A helical minibinder for a moth and butterfly membrane enzyme

A lone arginine interrupted an otherwise hydrophobic helical face of microsomal glutathione S-transferase 1 from Obtectomera. The site comprised this face, a neighbouring helix and the loop joining them, and the starting binder laid two helices along it. All structures and outcomes were computed, and none was confirmed by experiment.

Target sequence: MSQATRCQLVTPRARSDIKKPITEINMVPMSLIQPAVRSYIVYSSILALKVLGMSVLTGIVRHKKKVFANEEDAKPTRGVVKYDDPDVERVRRAHLNDLENIPAFWLLGALYLTTEPSAALATLLFRVYAAGRIAHTLVYAVKPLPQPARGIAYGIPYLINLFMGVKIVFHYISAL

Starting binder sequence: SEEELIKALEEFFDDYLEFTIRYYEAAKTDDPDGEPEFQEAAERLYEKFEELAALFLEELAESQ

The two are predicted to dock like this:
């Protein structure tokens, strides 16, 4: 009989007056739909694909230079075994630089989201980070350029990680 | 302020794309270092880097 009346009694849902438990479920689903979280997922995935692609880049340079790490790889192209070719070593070092720096972004970016940053700032931090890592590979390994180009390509992503890390620490240390 | 940092990041992103384009064009030559438009873009980007670093530090100080 009074189904409409019962619906009206549930009116305050829009205000979210009900304090949701901090323990998990409401935080996780809302985080997954937020623009900052989607941006993190996109750019973190691009960086993962970039890291996977560094092995392909190494192979392209080895093939172009016909310089390999063992005889089994050198034979099909009539190449040579060489461990210190400058062009190959630049790509290998850029790959190692990715592995030294990008994992920190994956951790700090995820933790930074828990500080509830503005979506605009978080998205720009992630976008500029990803662009900087791509540019670092370009200016360090593909077509090496002198300073300041290389320092800037490395430095901006490093500053972004540092900024996020310090913000995370300041956000939570006051509660200890 | 956060608004200043957001604006600086947007401007830096645009300048970084321009730098990347100039780098790609210079990399087609055998003397990328000799390309004056690339060198000017790199110097502008360095100046923006210093500005952005200062804004990062300022924003961190405001977090306290």

Each mutant was compared with the reference, the best design up to that point, which was initially the starting binder.

The first mutant combined I6K and L9W in helix 1 with F49I and F56W in helix 2, and its predicted affinity was much lower. The original residues had covered hydrophobic target surface, including Leu121, Leu124, Ile156 and Phe163. The mutant could not be placed reliably, so the responsible mutation remained unknown.

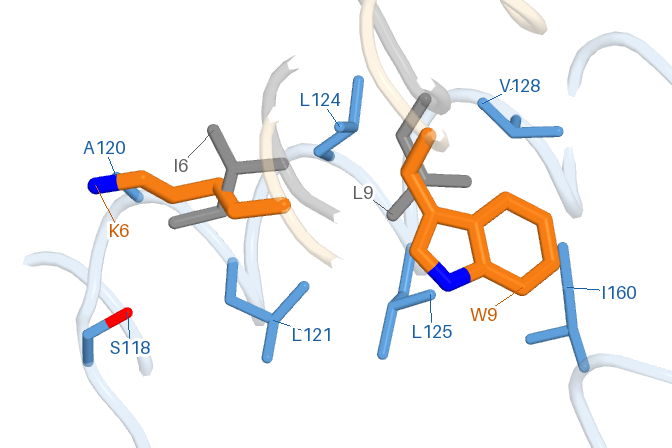
L9W and I6K near target Leu121, Leu124 and Leu125, with old side chains gray, new ones orange and target residues blue. Each close-up shows one of several predicted models, with close polar atoms joined by dashes; the text goes by what most predictions agree on, which may be fewer bonds.

Y16M and A27I, both in helix 1, were predicted to strengthen binding. Binder Tyr16 had rested on target Ala131 and Ala135, whereas methionine lay over Ala131 and Gly132; Ile27 kept the alanine's contact with target Lys143. A flexible chain may have suited this floor of small residues better than a rigid ring, although neither mutation was tested alone. This mutant became the reference.

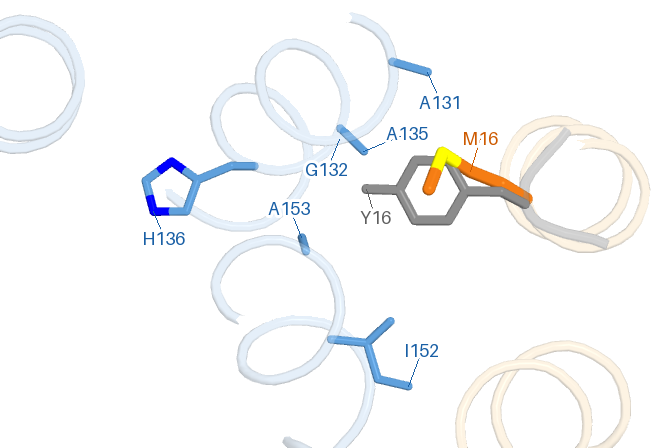
Y16M beside target Ala131, Gly132 and Ala135.

E59K, late in helix 2, was expected to hurt binding. Both side chains touched target Phe163, but lysine brought a positive charge close to target Lys167, suggesting repulsion. Far away, binder Tyr23 also lost its hydrogen bond to the backbone of target Leu138.

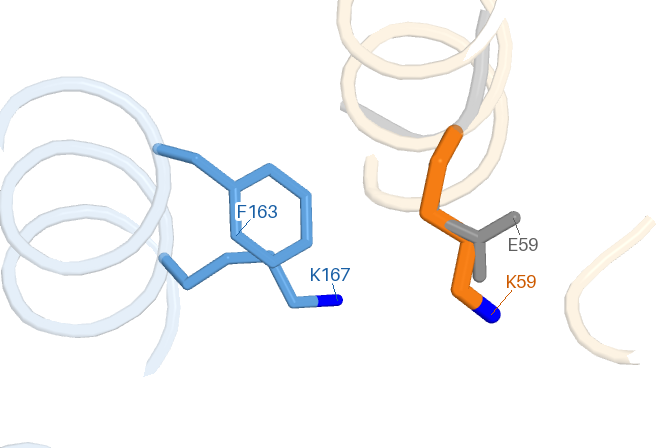
E59K beside target Phe163 and Lys167.

With Y23F in helix 1, predicted affinity was lower. Phenylalanine still lay against target Leu138, Val139, Lys143 and Leu145, but without a hydroxyl it could not hydrogen-bond to the backbone of Leu138 and Lys143. That loss may have contributed, as may the disappearance of a distant bond between binder Ser63 and target Lys167.

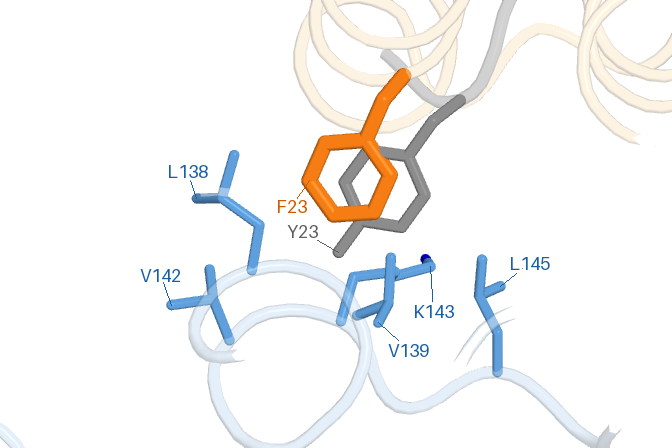
Y23F among target Leu138, Val139, Lys143 and Leu145.

A53Y in helix 2 left predicted affinity essentially unchanged. Tyrosine settled against target Leu159, which alanine had only grazed, but binder Tyr23 lost target Val139 and binder Phe49 lost target Gly155, perhaps cancelling the gain. The reference was kept.

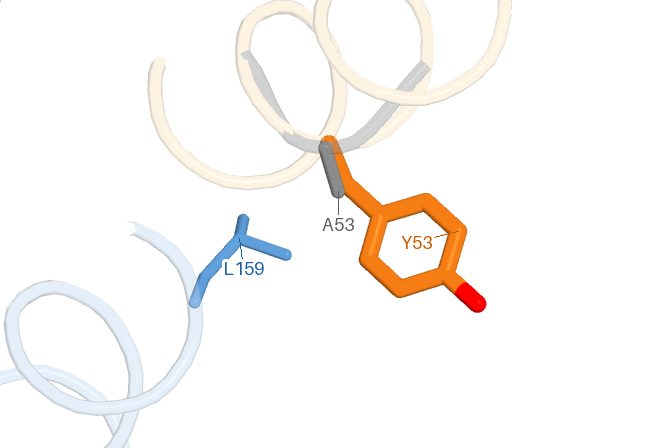
A53Y beside target Leu159.

L9Q, F19M and I27Q in helix 1, with D33F in the binder's loop, were predicted to weaken binding greatly. The binder adopted a different pose. Gln9 hydrogen-bonded to target Arg127 in place of leucine's contacts with Leu124, Leu125 and Val128, and Met19 gave up target Val139 and Ala149. Gln27 and Phe33 reached another region, at target Lys64, Leu57 and Val61. These new contacts apparently did not compensate for the original arrangement.

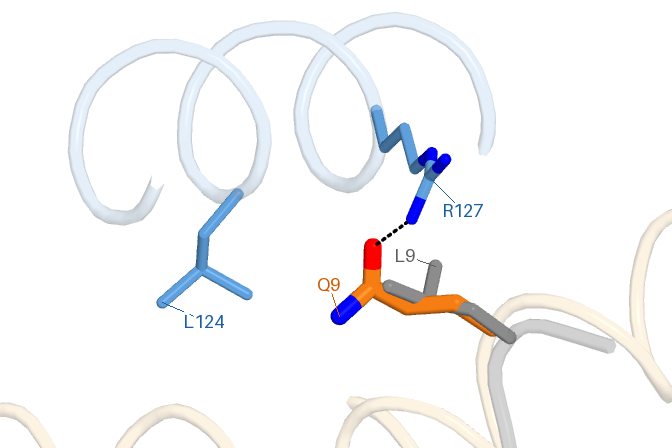
L9Q near target Leu124 and Arg127, with the old binder laid onto the new pose.

Predicted affinity was much lower for the mutant carrying I27M in helix 1 and L45I, F49D and F56E in helix 2. Positions 27 and 45 kept their partners, but Asp49 lost target Gly155 and Leu159, and Glu56 lost target Leu125 and Ile160. Pressing carboxylates against a hydrophobic surface was the likely cost, despite a new salt bridge between binder Glu59 and target Lys167.

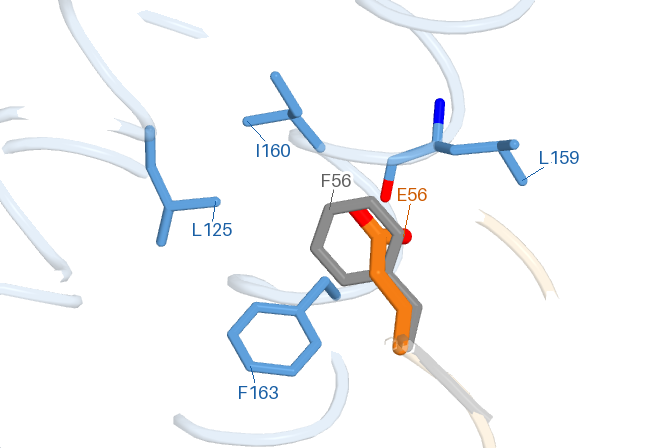
F56E among target Leu125, Leu159, Ile160 and Phe163.

L9F alone was expected to hurt binding severely. Leucine had fitted against target Leu124, Leu125 and Val128, and with phenylalanine no dependable pose emerged. The ring was probably too bulky for this part of helix 1, which would also fit the earlier result with tryptophan.

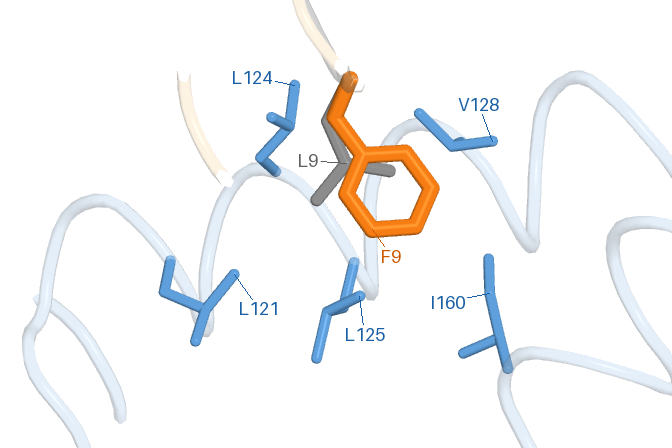
L9F near target Leu124, Leu125 and Val128.

Pairing F49L with E59K was predicted to weaken binding substantially. Leu49 retained target Ile156 but no longer reached Gly155 or Leu159, and Lys59 again approached target Lys167. Because E59K alone had cost less, the smaller side chain at 49 probably added to the damage.

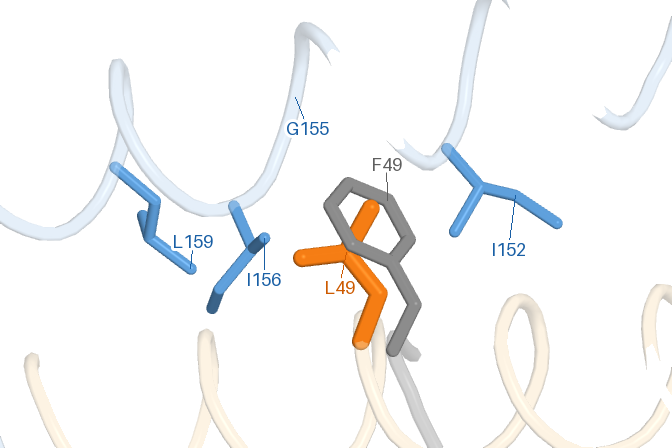
F49L near target Gly155, Ile156 and Leu159.

Y23W made no appreciable difference to predicted affinity, and the reference stood. Tryptophan lacked tyrosine's backbone hydrogen bonds and exchanged target Val139 for Val142, while keeping Leu138, Lys143 and Leu145. Its broader ring may have made up for the missing bonds in a way that phenylalanine could not.

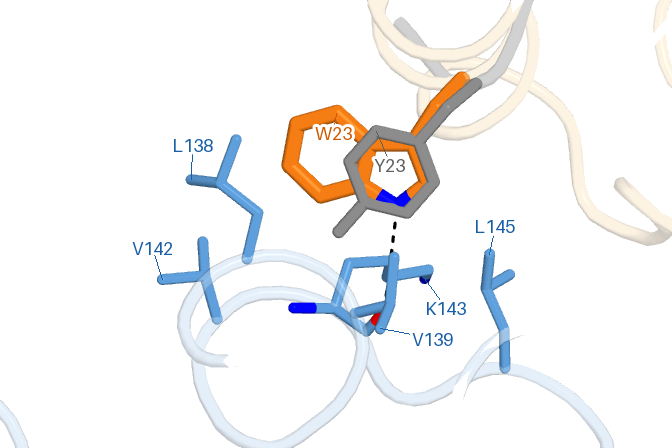
Y23W among target Leu138, Val142, Lys143 and Leu145.

For E10K with F19V, both in helix 1, predicted affinity was about the same. Lys10 touched target Leu124 as glutamate had, while Val19 lost the ring's contacts with target Val139 and Ala149. Binder Tyr24 took over target Leu138 from Tyr23. Neither original residue seemed essential in this setting, and neither mutation was retained.

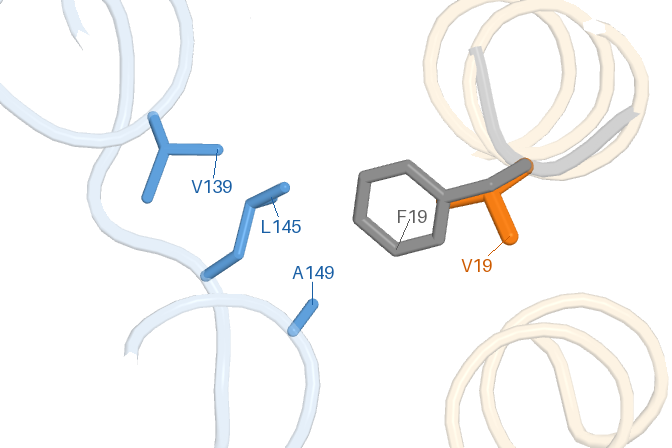
F19V near target Val139, Leu145 and Ala149.

F49Y in helix 2 was expected to help binding. Tyrosine covered target Gly155, Ile156 and Leu159 just as phenylalanine had, and a few contacts elsewhere lapsed, including the bond from binder Tyr23 to the target Leu138 backbone. The contacts therefore did not explain the gain. The mutant became the reference.

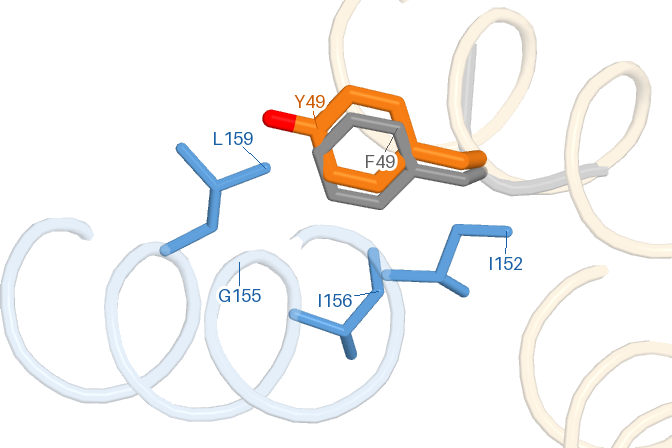
F49Y against target Ile152, Gly155, Ile156 and Leu159.

F13W and F19M in helix 1, together with L45F and L60Y in helix 2, gave much lower predicted affinity. Binder Phe13 had lain on target Arg127, Val128 and Ala131, and binder Leu60 on target Phe163, Val166 and Lys167; the other two residues had been peripheral. The mutant's placement was uncertain, and crowding by the enlarged side chains was only a possible cause.

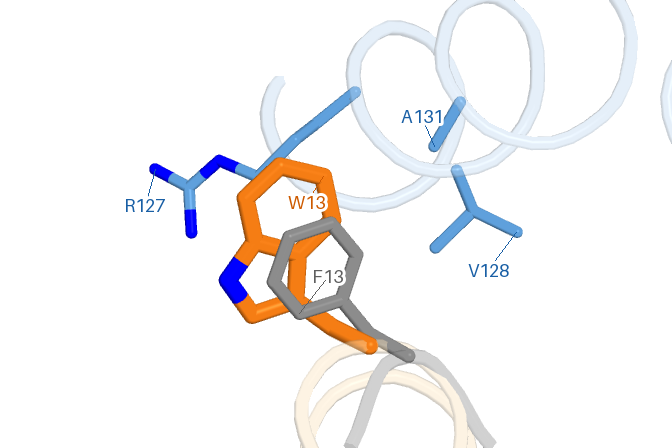
F13W near target Arg127, Val128 and Ala131.

F13V with M16V was predicted to weaken binding sharply. Val13 merely brushed target Val128, and Val16 lost methionine's hold on target Ala131 and Gly132. The middle of helix 1 thus gave up packing without gaining a polar interaction, and valine's poor helix propensity may have added to the cost.

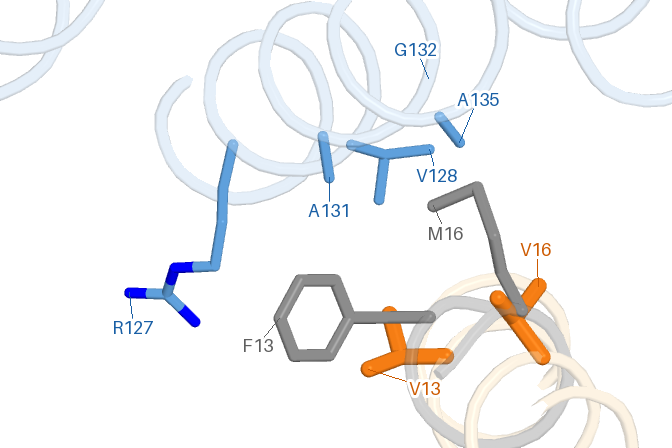
F13V and M16V opposite target Arg127, Val128, Ala131 and Gly132.

F56H in helix 2 was expected to hurt binding badly. Phenylalanine had nestled among target Leu125, Leu159, Ile160 and Phe163, and histidine yielded no trustworthy complex. This single mutation suggested that a smaller, more polar ring could not satisfy so hydrophobic a pocket.

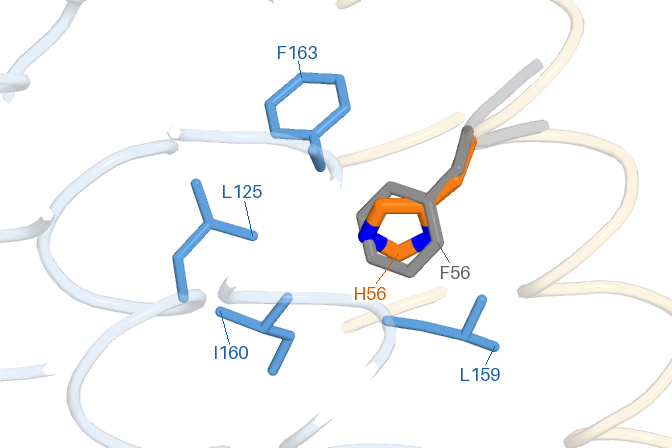
F56H near target Leu125, Leu159, Ile160 and Phe163.

Predicted affinity was lower with E59A. Alanine still touched target Phe163, so no lost contact accounted for the result. Since lysine had also been unfavourable here, the glutamate's negative charge near target Lys167 was probably useful in itself.

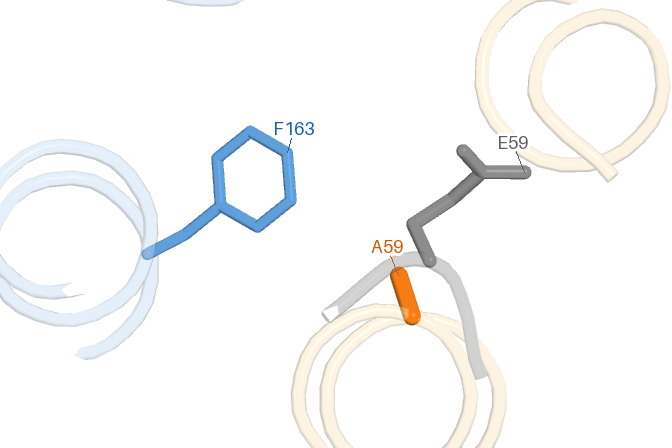
E59A beside target Phe163.

Y23R in helix 1, with A42G, L45A and L60A in helix 2, was predicted to weaken binding considerably. Arg23 kept the hydrogen bond to the target Lys143 backbone but lost Val139, and Ala60 only skimmed the patch around target Val166 that leucine had covered. Gly42 and Ala45 remained near target Ile152. Thinner packing, and perhaps a helix loosened by glycine, apparently outweighed a new salt bridge from binder Asp30 to target Lys143.

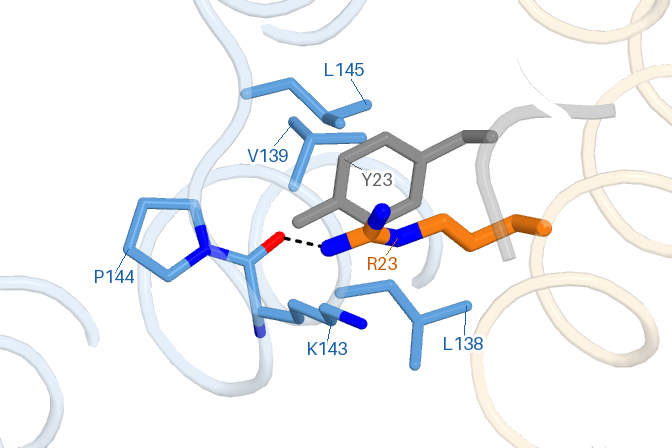
Y23R near target Val139, Lys143 and Leu145.

I6L, L9G and F13S in helix 1, with F38P in helix 2, gave higher predicted affinity. Leu6 traded target Leu124 for Ala120 while keeping Leu121, and Gly9 shed nearly all of leucine's contacts. Ser13 hydrogen-bonded to target Arg127, on which the ring had simply rested, and Pro38 sat against target Leu145, which phenylalanine had scarcely reached. Binder Glu10 gained a salt bridge to Arg127, and binder Met16 reached target Ile156. Smaller side chains may have let helix 1 settle and engage the arginine, though no mutation could be credited individually. All four entered the reference.

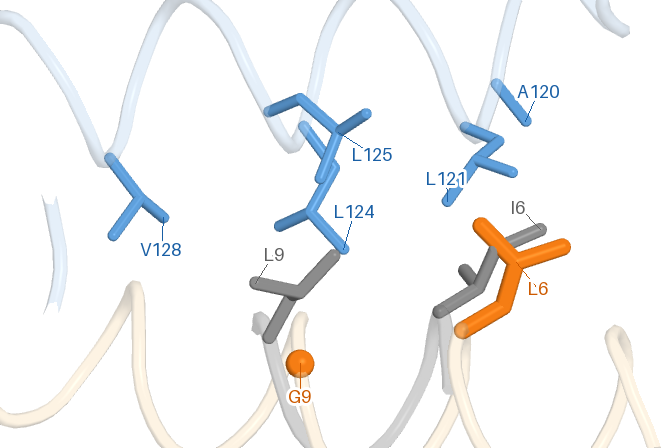
I6L and L9G near target Ala120, Leu121, Leu124 and Val128.

F12Q in helix 1, with L45V, Y49R and A53L in helix 2, was expected to hurt binding greatly. Binder Phe12, Leu45 and Tyr49 had converged on target Ile152, with both rings also covering Ile156, while binder Ala53 lay just beside target Leu159. No reliable pose was found, plausibly because polar and charged groups had replaced the rings on this hydrophobic ridge.

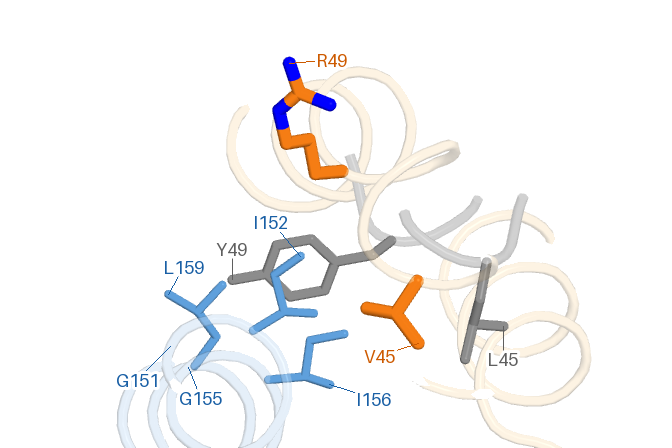
Y49R and L45V near target Ile152, Gly155, Ile156 and Leu159.

The best design overall carried I6L, L9G, F13S, Y16M, A27I, F38P and F49Y. Its interface was modelled with confidence, and its predicted affinity was much higher than that of the starting binder.

Final binder sequence: SEEELLKAGEEFSDDMLEFTIRYYEAIKTDDPDGEPEPQEAAERLYEKYEELAALFLEELAESQ

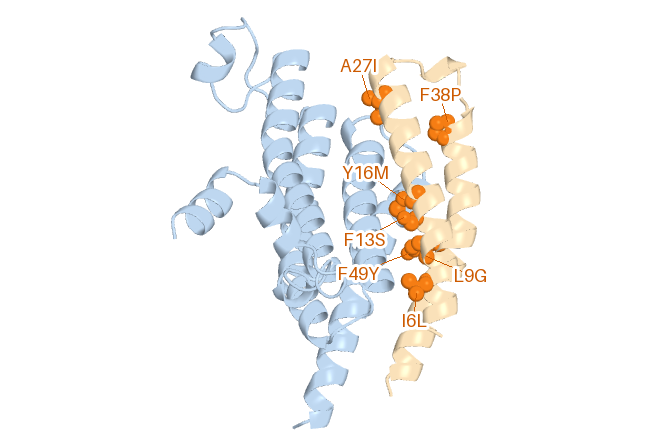
The final complex, with the target pale blue, the binder pale orange and side chains that differ from the start as orange spheres.

The predictions favoured a hydrophobic interface with a few well-placed polar groups. Binder position 56 called for phenylalanine against target Leu125, Ile160 and Phe163, and position 49 for an aromatic ring, preferably tyrosine, across Ile152, Gly155, Ile156 and Leu159. Binder Phe12, Met16 and Leu60 extended this packing, although their contributions were not isolated. At the target's loop, position 23 favoured tyrosine or tryptophan over phenylalanine.

The target's charges were best met by binder Glu59 near Lys167 and, in combination with a small residue at 9, by binder Glu10 and Ser13 at Arg127. The predictions argued against bulky rings at 9, polar replacements at 56, charged or smaller residues at 49, valines at both 13 and 16, and removing or reversing the charge at 59.